# Antibody Fv design against V-type ATP synthase subunit F

The target is subunit F of a bacterial V-type ATP synthase. Its site combines helices bearing acidic and hydrophobic side chains, a strand with accessible backbone, and adjoining loops.

Target sequence: MPKIAIIADKQTCLPFSGIGIDAVICQTSGETGRVLRKLSEEGYEVIFVSESLAANCLEVIEEISEQKTSLTITIVPDFSREFSRVAEQRLRNLIKKAVGMELPE

Starting Fv: VH: QVQLVQSGAEVKKPGSSVKVSCKASGGRFKYHRYSWVRQAPGQGLEYLGYIFPQEGWTNYNEKFKGRVTITADKSTSTAYMELSSLRSEDTAVYYCAREIYDGGDNAISIDVWGQGTMVTVSS VL: DVVMTQSPLSLPVTLGQPASISCRSSQSLVDSNGNTLLNWFQQRPGQSPRRLIYKVSNRASGVPDRFSGSGSGTDFTLKISRVEAEDVGVYYCMQSLQWPYTFGQGTKLEIK

All structures and binding effects here are inferred by computation, not observed in experiments. Numbering runs sequentially along each chain. Binder residues are marked heavy or light, and all others belong to the target.

In the starting model, heavy R28 forms a salt bridge with target E62, and heavy R33 pairs with E51 and E82. CDR-H2 lies against the strand around I75, while heavy Y101 rests on E51, S52 and A55. Each variant is made from and compared with the template, meaning the best design so far.

1. Heavy R33L with light W99Y underperforms badly in silico. Leucine cannot replace the arginine's salt bridges to E51 and E82, whereas light W99 only grazes E82. Lost charge pairing is a likely cause, but the variant has no reliable pose to check this against.

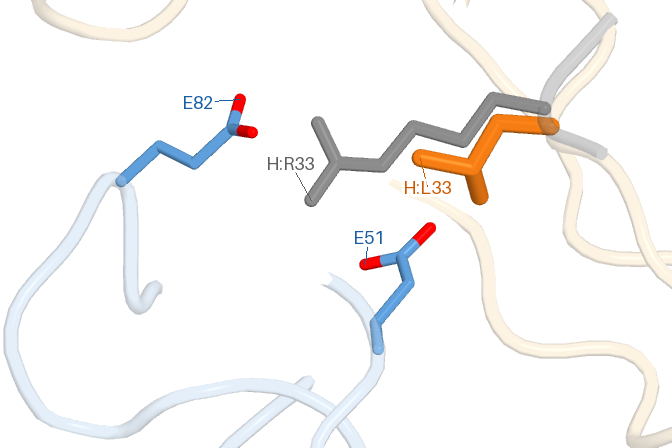
Heavy R33L laid onto the template's pose, with the old side chain gray, the new one orange, and target E51 and E82 blue. The close-ups each come from a single predicted structure, whose polar contacts are dashed; the text goes by what most predictions agree on, which may be fewer bonds.

2. Predicted affinity falls steeply with heavy H32Y, F52W and Y101F. In the template, heavy F52 sits against E51 and I75, heavy Y101 covers the helix around S52, and heavy H32 brushes L58. Larger rings may crowd the site, or the lost hydroxyl may matter, but no dependable pose emerges to decide.

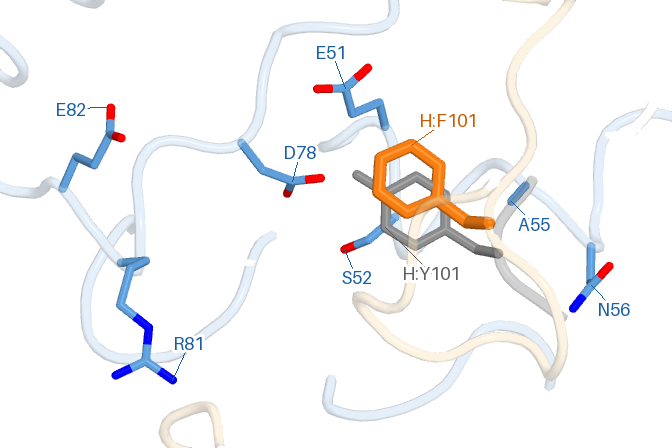
Heavy Y101F near target E51, S52, A55 and N56.

3. The calculation disfavors heavy Y31V, D105T and I108R. Valine keeps the tyrosine's contact with L58 but not those with E62 and I75, and threonine skims S52 as aspartate does. Heavy R108 gains a salt bridge to E51, yet the pose shifts and CDR-H2 loses contacts with T74 and the I75 backbone. These losses seem to outweigh the added charge pair.

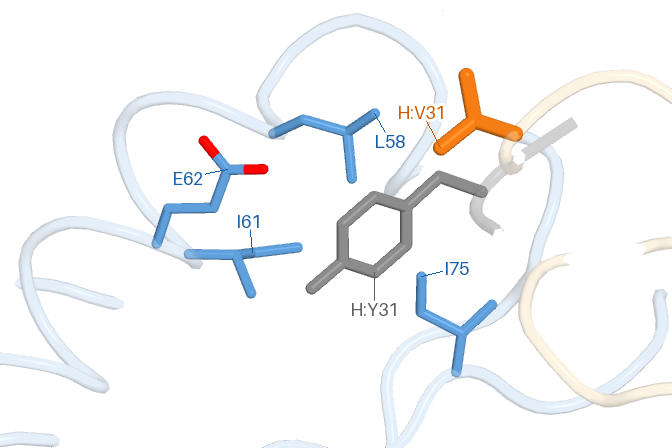
Heavy Y31V with target L58, I61, E62 and I75.

4. Heavy R28W, Y31R and N106A are predicted to be severely damaging. They remove the arginine paired with E62, the ring lying on L58 and I75, and the amide touching S52. The variant cannot be placed reliably, though putting a charge against that hydrophobic patch is plausibly costly.

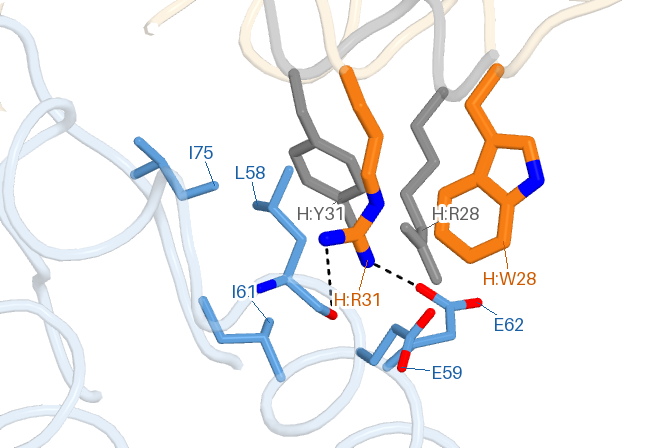
Heavy Y31R and R28W beside target L58, E62 and I75.

5. Heavy E55M plus light S32N is predicted to destabilize the complex. The template's glutamate lies against T74 and L94, and its serine hardly reaches Q11. Methionine might seem suited to a leucine neighbor, so these contacts do not explain the result, and the new pose is uncertain.

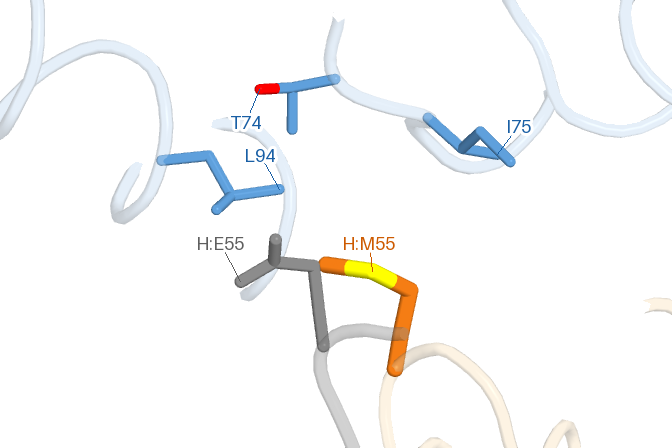
Heavy E55M near target T74, I75 and L94.

6. With heavy Y50R and G103Y, predicted affinity falls. The original residues make only glancing contact with E82 and N56, respectively. No trustworthy pose shows the arginine reaching E82, and replacing glycine with a bulky ring may restrict CDR-H3.

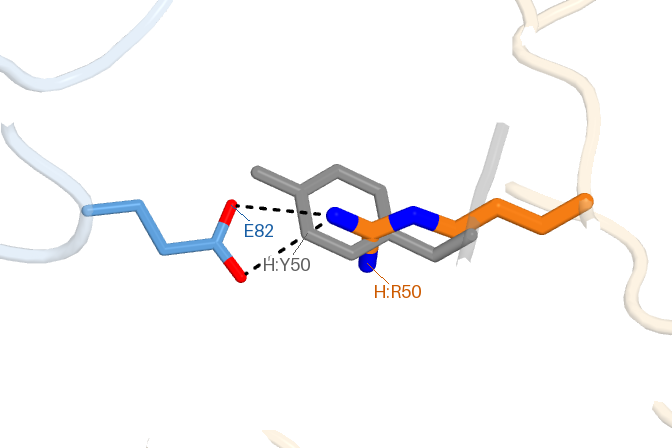
Heavy Y50R and target E82.

7. Heavy R33K with G104S underperforms in silico. Lysine keeps the charge but may span E51 and E82 less well than arginine's broad guanidinium group. The variant's placement is unresolved, and losing the glycine near T28, S29 and N56 could also contribute.

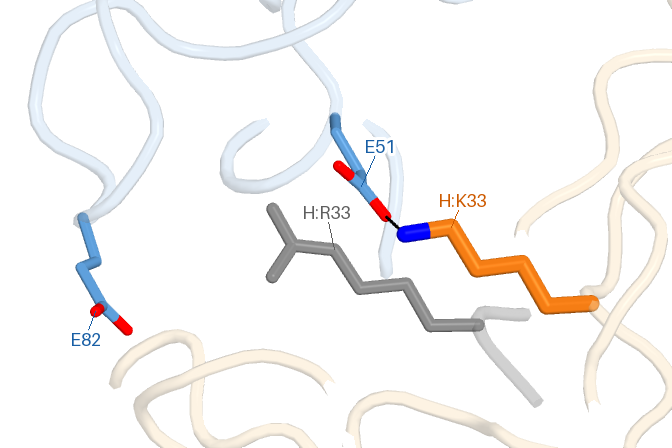
Heavy R33K with target E51 and E82.

8. Heavy R33H, Y101N and I108W are strongly disfavored by the calculation. A mostly neutral histidine replaces the partner of E51 and E82, and a small amide replaces the ring over S52 and A55. Tryptophan adds bulk where the template has no lasting contact. Any of these could hurt, and no reliable pose results.

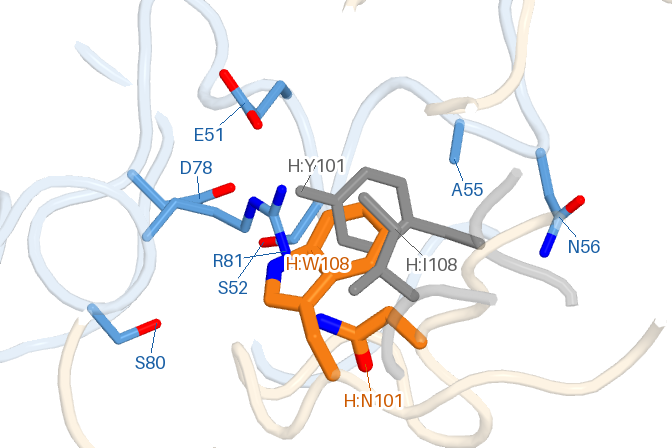
Heavy Y101N and I108W near target E51, S52, A55 and R81.

9. Heavy R28K, E55H and W57Q are predicted to be tolerated, without a gain that would change the template. Lysine preserves the E62 salt bridge, and histidine hydrogen-bonds to the I75 backbone. Glutamine gives up tryptophan's packing from I75 to P77 but bonds to R90, while heavy Q54 gains a bond to the I73 backbone. The new polar contacts may offset the lost packing.

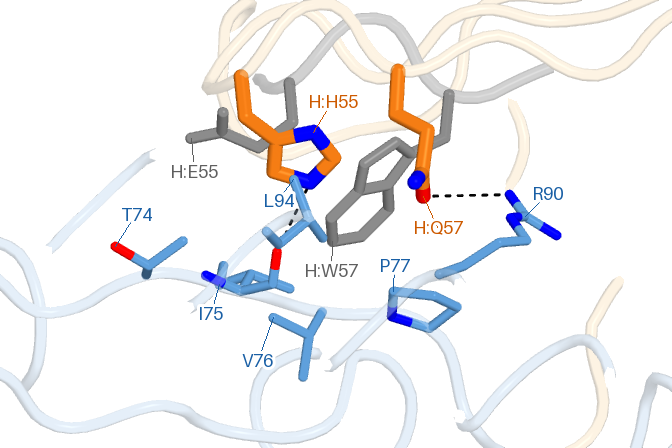
Heavy W57Q and E55H with target I75, P77, R90 and L94.

10. Predicted affinity holds about level with heavy A107V and light V56A, and neither is kept. Neither position contacts the target steadily, before or after. Elsewhere, heavy Q54 and N59 gain hydrogen bonds to the I73 backbone and R90, respectively, while heavy W57 leaves I75.

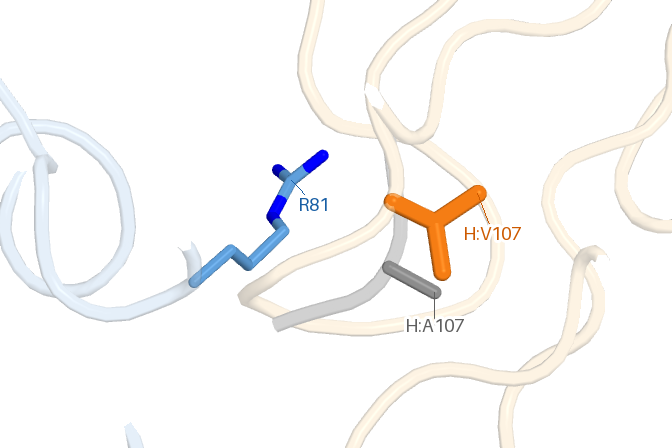
Heavy A107V and target R81.

11. Heavy R28M with E55I lowers predicted affinity. Methionine cannot form the E62 salt bridge that arginine and lysine both make, and branched isoleucine may fit poorly beside T74 and L94. Without a credible pose, both explanations remain tentative.

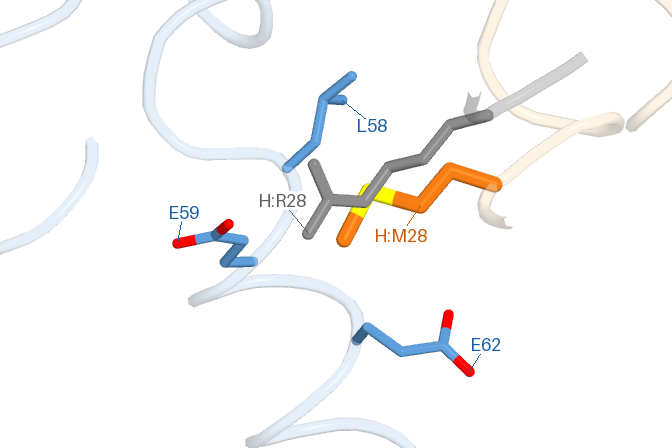
Heavy R28M near target L58, E59 and E62.

12. Heavy F52M and G104L perform much like the template in silico and are not carried forward. Methionine retains the contact with E51 and trades I75 for V76 and P77, while leucine only brushes T28 and S29. Gains elsewhere at I61, I73 and R90 may balance heavy W57's lost packing against I75 and V76.

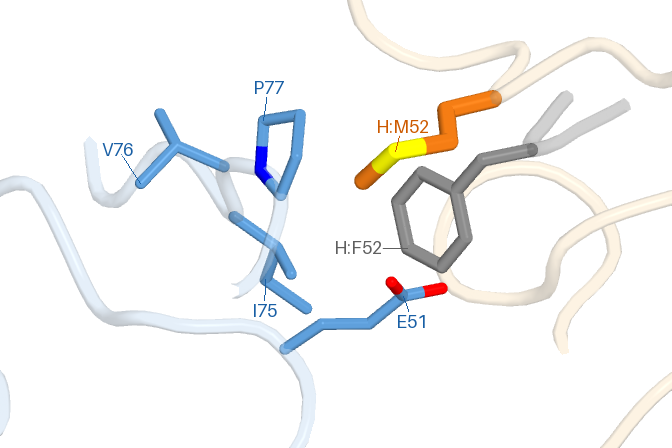
Heavy F52M with target E51, I75, V76 and P77.

13. Heavy R33Q and D102G are predicted to destabilize the complex greatly. Neutral glutamine cannot make salt bridges to E51 and E82, which again suggests a need for arginine. Heavy D102 has no persistent target contact, although glycine there could loosen the loop. The model settles on no convincing pose.

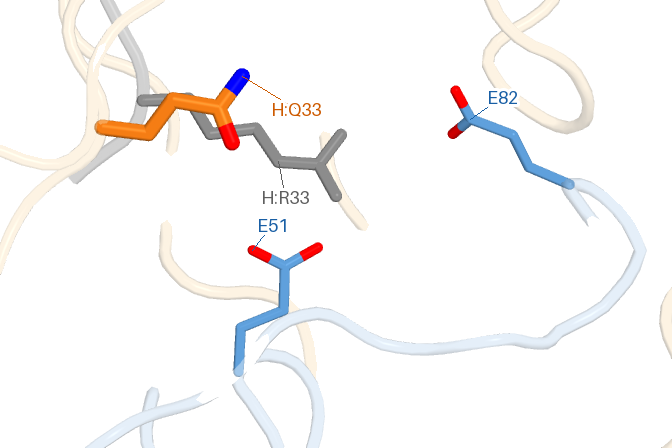
Heavy R33Q beside target E51 and E82.

14. Heavy Q54N with G104D outperforms the template in silico, and both edits are carried forward. The shorter amide loses its hydrogen bond to the I75 backbone, and heavy W57 also leaves I75. However, aspartate now rests against T28, and the backbone of heavy G103 bonds to N56. Better seating of CDR-H3 may explain the gain, though neither edit is tested alone.

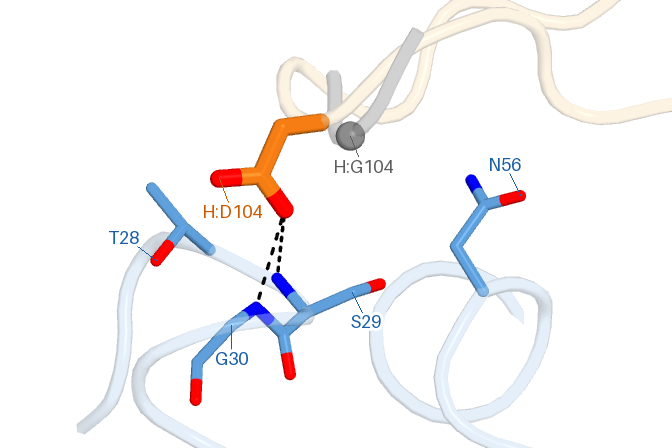
Heavy G104D with target T28, S29, G30 and N56.

15. Predicted affinity rises sharply with heavy F52L, heavy E55S and light Y101D, and all three join the template. Leucine fits against E51, V76 and P77, and serine exchanges glutamate's T74 contact for a hydrogen bond to the I75 backbone. Light D101 forms a salt bridge with R81, where the outgoing template's tyrosine has no steady contact. The pose shifts, bringing heavy Y31 onto I61 and heavy Y50 onto E82, at the cost of some packing at E51 and T28. Heavy R33 also ends up near the like-charged R81, a repulsion the new aspartate may ease. The credit belongs to the combination.

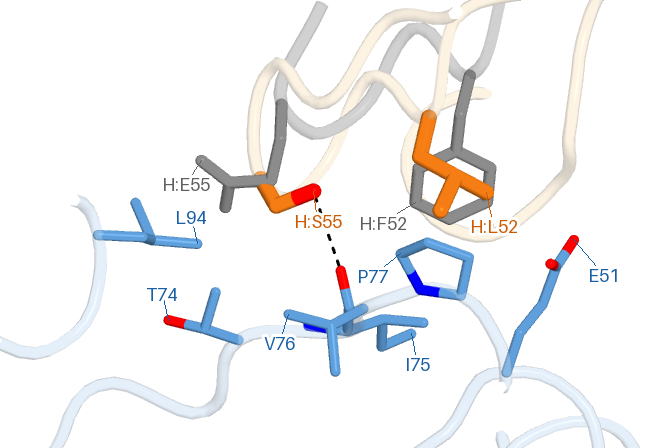
Heavy F52L and E55S with target E51, T74, I75, V76 and P77.

16. The calculation is indifferent to heavy N106G with light W99F, so the template stands. Glycine trades asparagine's S52 contact for a backbone hydrogen bond to R81, and phenylalanine, like tryptophan, only grazes R81 and E82. Heavy D104 gains contacts with T28 and S29, to no clear net benefit.

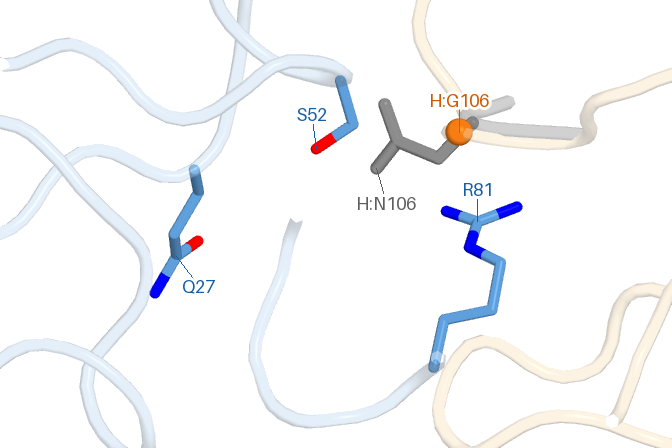
Heavy N106G near target Q27, S52 and R81.

17. Heavy G56V, light N58T and light W99F leave predicted affinity about unchanged and are not adopted. The first two positions make no lasting target contact in either form. Light F99 bonds to R81 backbone to backbone, which does not directly involve its ring, and heavy W57 picks up V76.

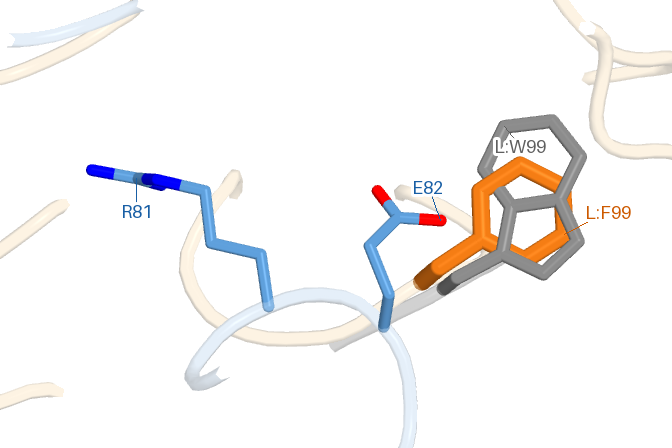
Light W99F with target R81 and E82.

The best design overall is variant 15, which carries heavy F52L, Q54N, E55S and G104D with light Y101D. It far outperforms the start in silico, and its interface is modelled with moderate confidence.

Final Fv: VH: QVQLVQSGAEVKKPGSSVKVSCKASGGRFKYHRYSWVRQAPGQGLEYLGYILPNSGWTNYNEKFKGRVTITADKSTSTAYMELSSLRSEDTAVYYCAREIYDGDDNAISIDVWGQGTMVTVSS VL: DVVMTQSPLSLPVTLGQPASISCRSSQSLVDSNGNTLLNWFQQRPGQSPRRLIYKVSNRASGVPDRFSGSGSGTDFTLKISRVEAEDVGVYYCMQSLQWPDTFGQGTKLEIK

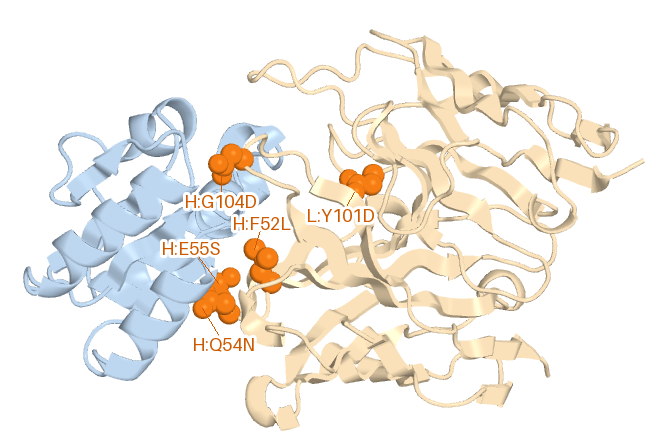
The whole final complex, with the target pale blue, the binder pale orange, and side chains that differ from the start as orange spheres.

The predictions favor a binder that complements the site's charges: arginine at heavy 33 for E51 and E82, arginine or lysine at heavy 28 for E62, and aspartate at light 101 for R81. They also favor tyrosines at heavy 31 and 101, covering the helical surfaces around L58 and S52. Along the strand, the preferred combination is leucine at heavy 52 with small polar residues at heavy 54 and 55, both of which bond to target backbone in the final model. Heavy W57 covers P77 and the helix from A87 to L94, although glutamine is tolerated there in one combination. Aspartate at heavy 104 accompanies a gain, but its own contact does not persist.

The calculations argue against replacing heavy R33, even with lysine, against giving up heavy Y31 or Y101, and against hydrophobic residues at heavy 28 or 55. Because every variant combines edits, each of these single-position preferences is an inference.